# Changes to a minibinder against a NifU-like protein

The target was a NifU-like protein from the Terrabacteria group.

Target sequence: MPIFNNELMRATILSHYENPYHKETPQNADEFLHIHLTSSGCIDNLTLYLKVEKDKVIKGYFDGFGCTISIASTSILLEMIEGMNVDEVLKIIAEYKKMLSGEPYDEAILNEAVVFANTVRQPSRIKCATIGWDGVAELIANHKTEENHND

Starting minibinder sequence: GLSNASLEAIFRRLVKAFKERPDLLFEFLLQFGQPDLLDAIRNDASEEALRAVIRKNYPEASEEEFEKIVRFFLRVQEALR

The predicted pose of the binder on its target:
Amino acid sequence: MPIFNNELMRATILSHYENPYHKETPQNADEFLHIHLTSSGCIDNLTLYLKVEKDKVIKGYFDGFGCTISIASTSILLEMIEGMNVDEVLKIIAEYKKMLSGEPYDEAILNEAVVFANTVRQPSRIKCATIGWDGVAELIANHKTEENHND
Amino acid sequence: GLSNASLEAIFRRLVKAFKERPDLLFEFLLQFGQPDLLDAIRNDASEEALRAVIRKNYPEASEEEFEKIVRFFLRVQEALR
Repeated sequence: MPIFNNELMRATILSHYENPYHKETPQNADEFLHIHLTSSGCIDNLTLYLKVEKDKVIKGYFDGFGCTISIASTSILLEMIEGMNVDEVLKIIAEYKKMLSGEPYDEAILNEAVVFANTVRQPSRIKCATIGWDGVAELIANHKTEENHND
Repeated sequence: GLSNASLEAIFRRLVKAFKERPDLLFEFLLQFGQPDLLDAIRNDASEEALRAVIRKNYPEASEEEFEKIVRFFLRVQEALR
């Protein structure tokens, strides 16, 4: 079955590239956490927007331009995490990084993101596949730090 | 291989994507070298005809794998109606 699975993985990546989830600058962008993302290994120039309330991801958006892998992986992430608790999101990001580093990982947690298991075996492609994921992790970390200081 | 949970998530995503953008399905099937499967889906072929085309395009698939492929394309065909 490897041929059909590889076809599904490629189709999924391209579908997210052609019709990305929430790829636009959101209305009231000032109400979102945001971060500008670039990668030395890709042409990526993306901005990530994340709204977090009571430790839950309410909505995520991204905008800009990038390669197939960076756009598709960011799209998959944002669709997956909408409605999730931030601690759960961090666990998913950690598992995704295990997959991309060749460590054992729980495929069921990664859900749709497993489509990158065969696509990103080269170091330069790993950066493109993680750029949005690192961005979300950074925004969550900054949110937690601010929340602790305000309490 | 992919777990059943991951395959189901992929199936749901692709069925939705192809319903919204049938041109993407057609492009993928042409890129996969499967114009006869494309034609079968476009013409709303019977399940029997679809199975025959899938068997031809995936002759090395086990029976379990074959049934998964059939279920995927039946879901796609239904979504395009």

All structures were predicted, and each binding outcome was computed from them rather than measured.

## F28Q and Q34R

Changing the binder by F28Q and Q34R improved predicted binding. In helix 2, Gln28 lay against target Ala11 and Leu14, as phenylalanine had. Loop residue Gln34 had only grazed target Glu7, whereas Arg34 formed a salt bridge with it. The charge pair was a plausible source of the gain, although neither change was tested alone. This mutant became the parent sequence.

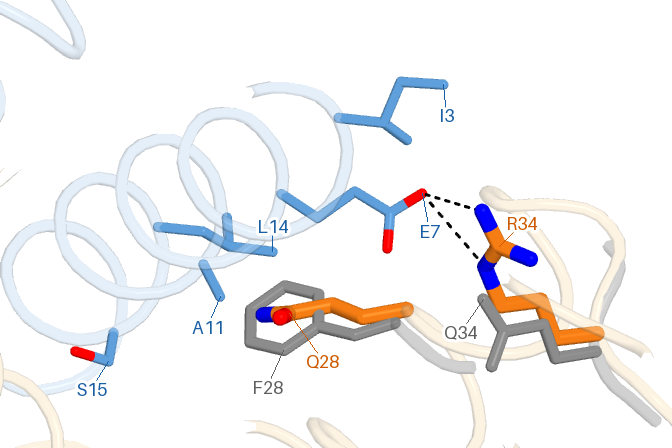
F28Q and Q34R beside target Glu7, Ala11 and Leu14, with old side chains gray, new ones orange and target residues blue. Each close-up shows one of several predicted models, with close polar atoms joined by dashes; a bond that most other predictions lack is treated as absent in the text.

## F32L, L37I and F72I

With F32L, L37I and F72I, predicted binding was greatly reduced, and the parent sequence was kept. Binder Phe32 had rested on target Glu7 and Arg10, and Phe72 on target Phe4 and Leu8, while Leu37 had no consistent partner. The mutant could not be placed reliably, but its smaller aliphatic side chains may have covered these surfaces less well than the rings.

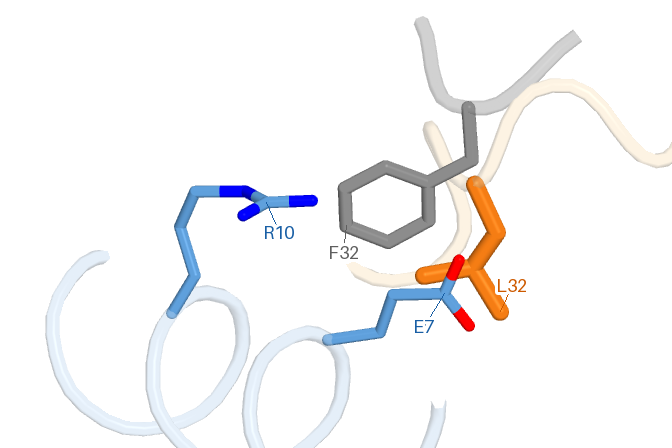
F32L beside target Glu7 and Arg10.

## L24N, F32Y and F72Q

The mutant carrying L24N, F32Y and F72Q showed sharply reduced predicted binding. Its position on the target was uncertain. All three changes added polarity where the binder had packed: Leu24 against target Glu18, Phe32 against target Glu7 and Arg10, and Phe72 against target Phe4 and Leu8. An amide probably suited that last, hydrophobic pair poorly.

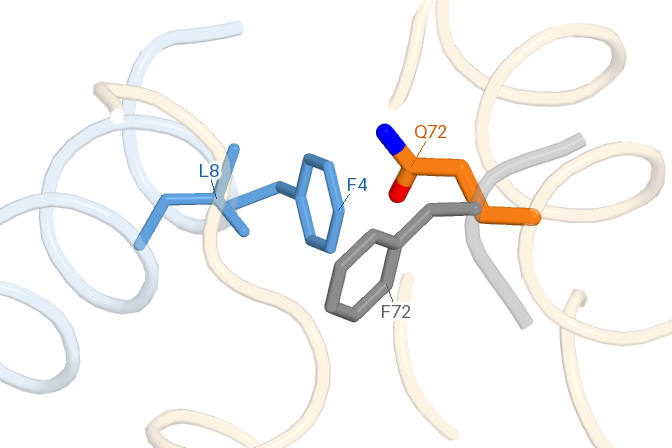
F72Q laid onto the parent's pose, with target Phe4 and Leu8.

## F18M, R34K, F72D and F73L

Together, F18M, R34K, F72D and F73L strongly reduced predicted binding, leaving no dependable model of the complex. Binder Phe72 and Phe73 had both pressed against target Phe4, where burying a charged aspartate would be costly. Binder Phe18 had only brushed target Ala11, and Lys34 preserved the charge that had paired with target Glu7, so the changes at 72 and 73 seemed the likelier causes.

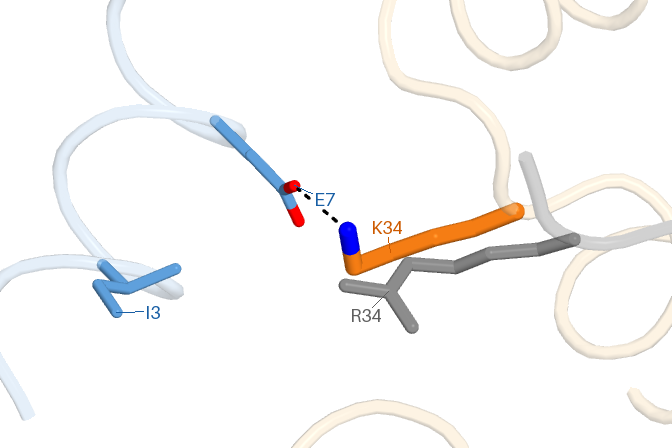
R34K with target Ile3 and Glu7.

## Q28E and I69M

After Q28E and I69M, predicted binding was much reduced. Binder Glu28 kept target Leu14 and hydrogen-bonded to the Ser15 backbone, but left Ala11 and sat near the target's Glu18. Repulsion between the carboxylates may have outweighed the new bond. Met69 touched target Phe4 as isoleucine had. Among other shifts, binder Phe11 lost target Phe4, and binder Leu14 lost target Thr12.

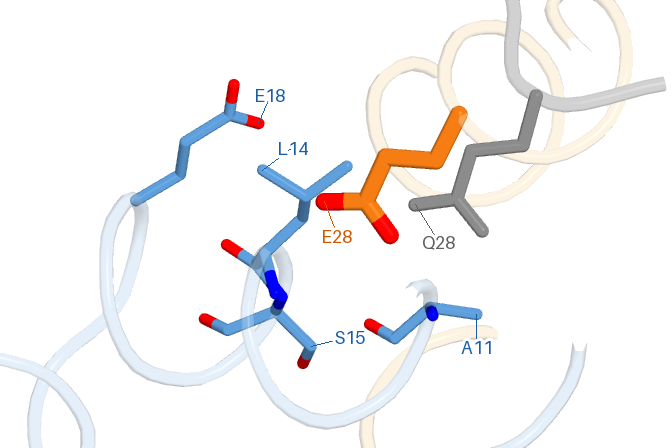
Q28E among target Ala11, Leu14, Ser15 and Glu18.

## L2F, F11Y, R34D and Y58K

Combining L2F, F11Y, R34D and Y58K reduced predicted binding severely, and no reliable arrangement emerged. Target Glu7 had been held by a salt bridge from Arg34 and a hydrogen bond from Tyr58. Aspartate would be expected to repel it, while Lys58 lacked the ring that had met target Phe4. Packing of binder Leu2 on target Asn5 and Val114, and of Phe11 on target Phe4 and Leu8, may also have suffered.

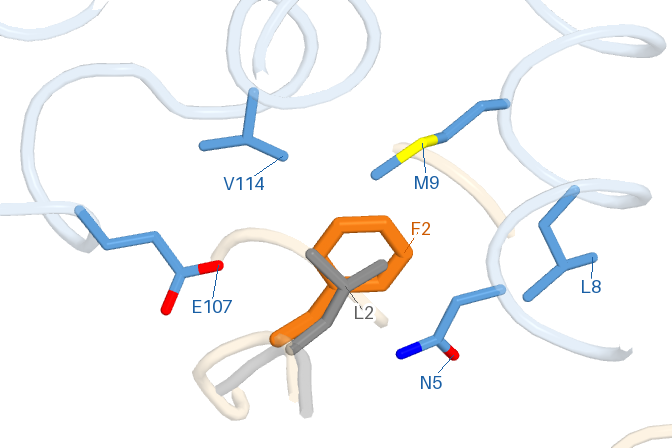
L2F near target Asn5, Met9, Glu107 and Val114.

## S6Y, R13N, L14S and E60Y

For S6Y, R13N, L14S and E60Y, the result was a large reduction in predicted binding. The mutant's own contacts were uncertain. Binder Leu14 had nestled among target Leu8, Ala11 and Thr12, and Arg13 had hydrogen-bonded to target Ser15 and His16; shorter polar replacements probably could not do the same work. The bulky tyrosines replaced Ser6, which had bonded to target Glu107 and Asn111, and Glu60, which had touched target Met1.

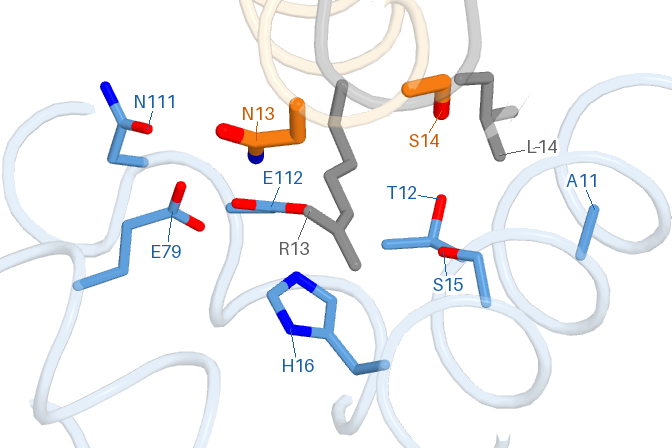
R13N and L14S laid onto the parent's pose, with target Ala11, Thr12, Ser15, His16 and Glu112.

## G1E, L14F, E65K and F72M

When G1E, L14F, E65K and F72M were introduced, predicted binding was heavily reduced, with no trustworthy placement. Phenylalanine may have crowded the site of binder Leu14 against target Leu8, Ala11 and Thr12, while Met72 offered no ring to target Phe4. Binder Glu65 had hydrogen-bonded to the backbone of target Met1, and Gly1 had scarcely reached the target.

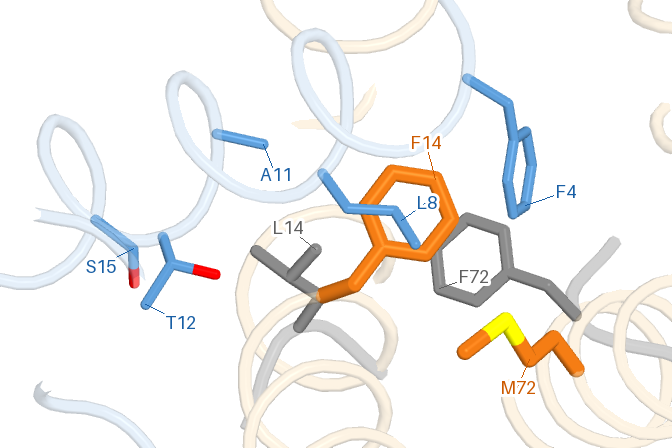
L14F and F72M with target Phe4, Leu8, Ala11 and Thr12.

## S6T, F72Y and F73Y

With S6T, F72Y and F73Y, predicted binding was improved. In helix 5, Tyr72 retained target Phe4 and Leu8, and Tyr73 retained Phe4, suggesting that this patch accepted hydroxyl groups on otherwise similar rings. Binder Thr6 kept the hydrogen bond to target Glu107 and added packing there, plausibly through its methyl group, though serine's bond to the target's Asn111 backbone disappeared. All three changes entered the parent sequence.

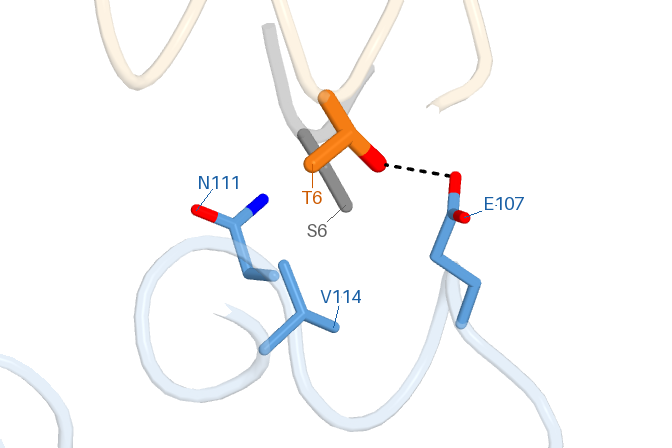
S6T beside target Glu107, Asn111 and Val114.

## I10M and Y72W

The pair I10M and Y72W greatly reduced predicted binding relative to the new parent sequence. Binder Met10 kept target Leu8 but exchanged Val115 for Met9, and Trp72 still met target Phe4 and Leu8. Binder Thr6 stopped packing against target Glu107, while new hydrogen bonds reached target Asn19. These mixed shifts did not explain so large a loss.

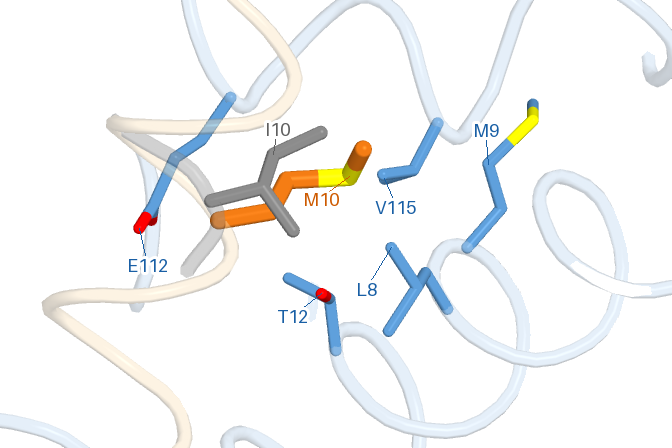
I10M among target Leu8, Met9 and Val115.

## A9F, F11H, L38A and S62T

The mutant bearing A9F, F11H, L38A and S62T had improved predicted binding and became the parent sequence. Where binder Ala9 had hardly reached target Asn111, Phe9 lay against both Asn111 and Glu112. His11 kept target Leu8 but gave up Phe4, and binder positions 38 and 62 still had no stable contact. The broader surface of Phe9 may have driven the gain, although packing also shifted elsewhere, with binder Ile69 gaining target Met1 and Ile10 losing target Leu8.

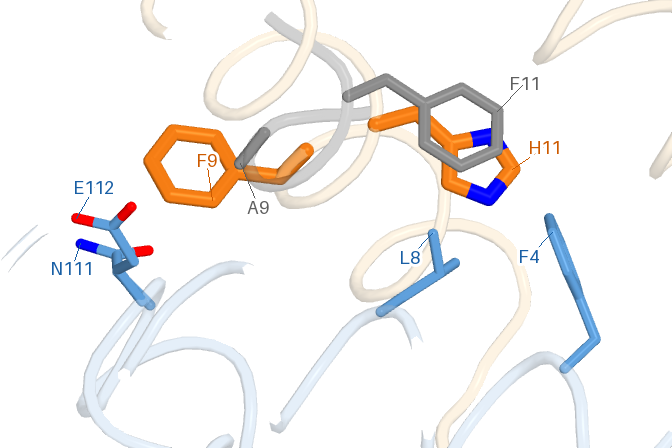
F11H and A9F with target Phe4, Leu8, Asn111 and Glu112.

## Q28Y, Y58F and Y73F

Introducing Q28Y, Y58F and Y73F sharply reduced predicted binding and left the complex poorly defined. Binder Gln28 had been hydrogen-bonding to target Ser15 as well as touching Ala11 and Leu14, an arrangement that tyrosine might not reproduce. Phe58 lacked the hydroxyl for a bond to target Glu7. Y73F restored a residue that earlier parent sequences had accommodated, making it a weaker suspect.

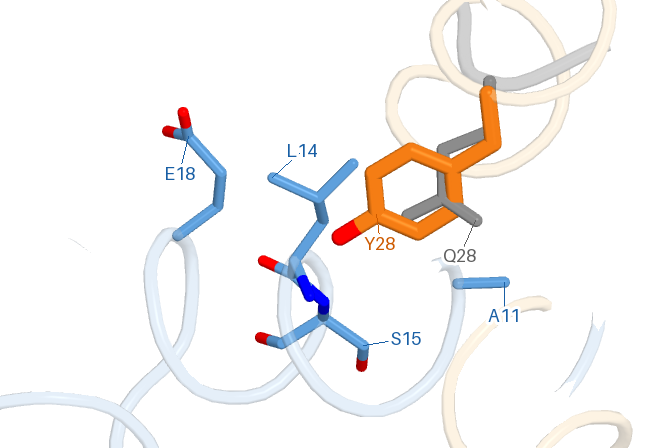
Q28Y near target Ala11, Leu14, Ser15 and Glu18.

## L7F, Q31N and E65Y

After L7F, Q31N and E65Y, predicted binding was essentially unchanged, and the parent sequence stayed. Binder Phe7 reached target Met9 in addition to Asn5. Tyr65 remained against target Met1 but lost the backbone hydrogen bond, and Asn31 gave up only marginal contacts with target Arg10 and Leu14. The gains and losses may have been small, or may have cancelled.

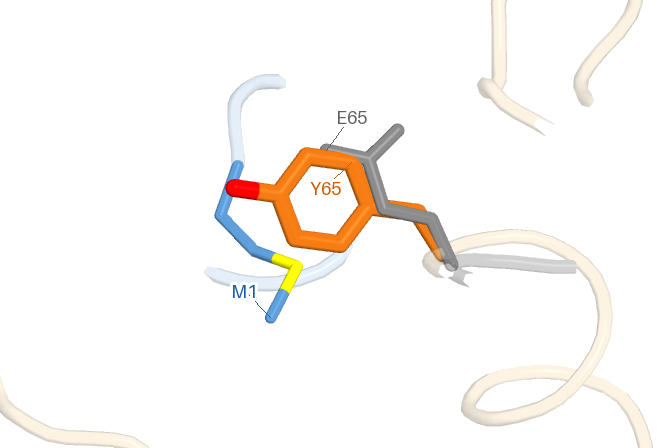
E65Y beside target Met1.

## F18S, Q31L, R34K and Y72M

The changes F18S, Q31L, R34K and Y72M brought a steep reduction in predicted binding, with no credible bound structure. Binder Phe18 and Gln31 had been peripheral, which pointed toward the other two sites. Met72 removed the ring facing target Phe4 and Leu8, and Lys34, despite its charge, may have matched target Glu7 less well than arginine's longer, forked side chain.

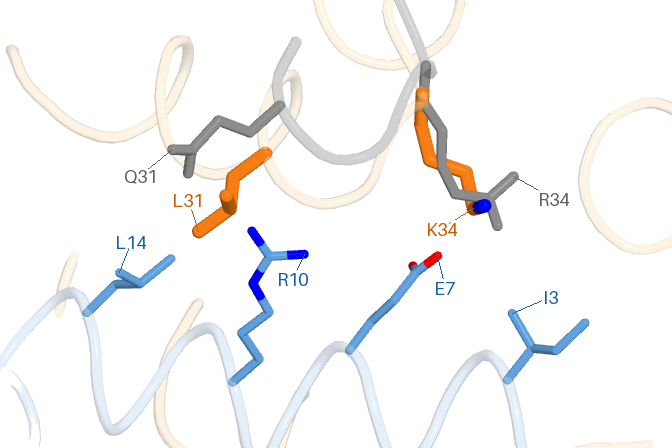
Q31L and R34K laid onto the parent's pose, with target Glu7, Arg10 and Leu14.

## T6S, Q28Y and R34E

In the T6S, Q28Y and R34E mutant, predicted binding was strongly reduced. No placement was convincing, but reversing the charge at binder position 34 probably turned attraction to target Glu7 into repulsion. Tyr28 also replaced the glutamine bonded to target Ser15. Ser6 seemed less disruptive, having bonded to target Glu107 in an earlier parent sequence.

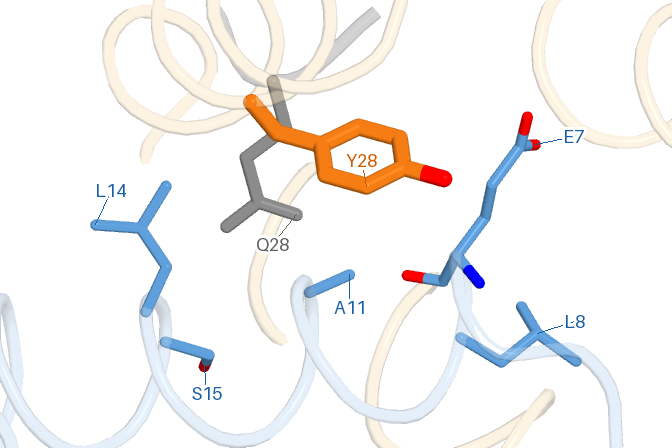
Q28Y with target Glu7, Ala11, Leu14 and Ser15.

## Q28Y, F32V, Y72I and Y73F

Together, Q28Y, F32V, Y72I and Y73F reduced predicted binding by a wide margin. Binder Phe32 had spanned target Glu7, Arg10, Ala11 and Leu14, whereas Val32 merely skimmed Glu7. Tyr28 covered that surface, trading the bond to target Ser15 for one to the Glu7 backbone. Ile72 lost target Leu8, though it and Phe73 still met target Phe4. The new ring at 28 apparently could not compensate for those removed at 32 and 72.

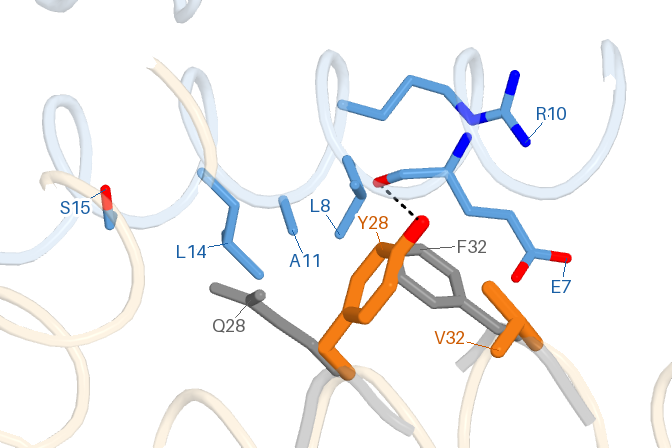
Q28Y and F32V against target Glu7, Arg10, Ala11 and Leu14.

## F32L, P35L and Y72L

With F32L, P35L and Y72L, predicted binding was severely reduced. Binder Leu32 retained only target Arg10, and Leu72 only target Phe4, while position 35 made no lasting contact before or after. Despite some new contacts elsewhere, binder His11 lost target Leu8 and Tyr73 lost target Phe4. Hydrophobicity alone seemed insufficient where aromatic rings had bridged neighboring target residues.

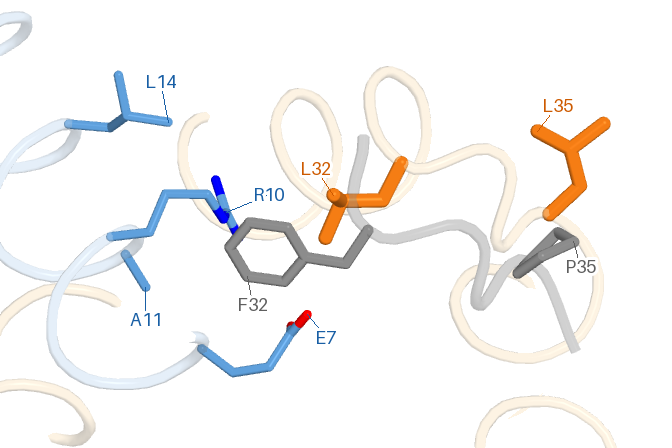
F32L and P35L with target Glu7, Arg10, Ala11 and Leu14.

## T6N, L7N, R13L and I69V

The combination of T6N, L7N, R13L and I69V greatly reduced predicted binding. Binder Leu13 still touched target Glu112 but could not form arginine's salt bridges to it and Glu79. Asn6 lost the hydrogen bond to target Glu107, Asn7 only grazed target Asn5 and Leu8, and Val69 kept target Phe4 without Met1. Losing polar partners for the target's acidic residues was a likely contributor.

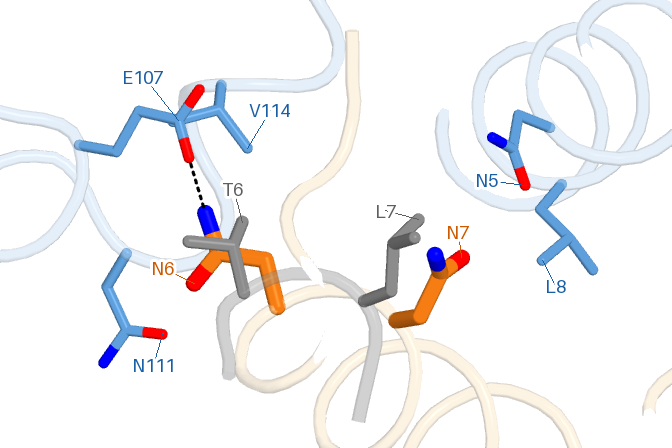
T6N and L7N near target Asn5, Leu8, Glu107 and Asn111.

## What the predictions favored

The best design carried F28Q and Q34R; S6T, F72Y and F73Y; and A9F, F11H, L38A and S62T. Its predicted binding was greatly improved over the start, and its interface was modelled with confidence.

Final sequence: GLSNATLEFIHRRLVKAFKERPDLLFEQLLQFGRPDLADAIRNDASEEALRAVIRKNYPEATEEEFEKIVRYYLRVQEALR

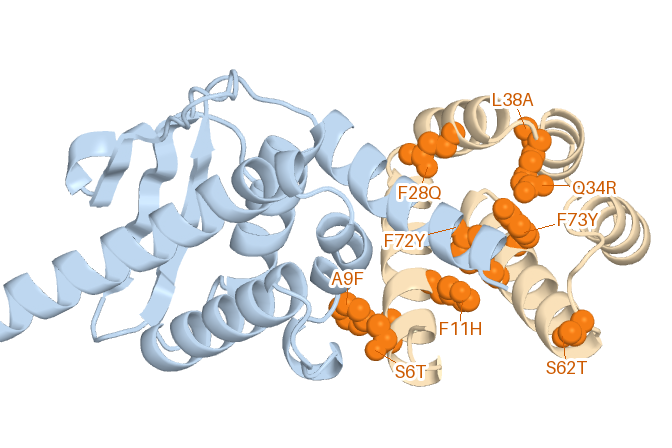
The whole final complex, with the target pale blue, the binder pale orange and side chains that differ from the start as orange spheres.

Because every mutant combined changes, preferences at single positions remained inferences. The predictions favored broad packing along the target helix running from Phe4 to Glu18. On the binder, this meant phenylalanine or tyrosine at 72 and 73 over target Phe4, leucine at 14 against target Leu8, Ala11 and Thr12, and phenylalanine at 32 across target Glu7, Arg10, Ala11 and Leu14.

Around that core, they favored complementary polar groups: binder Arg34 and Tyr58 for target Glu7, Arg13 for target Glu79 and Glu112, a small hydroxyl side chain at 6 for target Glu107, and neutral Gln28 for target Ser15. A ring at binder position 9 extended the packing to target Asn111 and Glu112, while binder positions 7, 31 and 65 tolerated some variation.

Mutants fared poorly in the predictions when they placed an acid at binder position 28 or 34, put tyrosine at 28, or replaced Arg13, Leu14, Phe32 or Arg34, even with a similar residue. At binder position 72, aliphatic, amide and acidic side chains, and the larger tryptophan, all appeared only in mutants with greatly reduced predicted binding.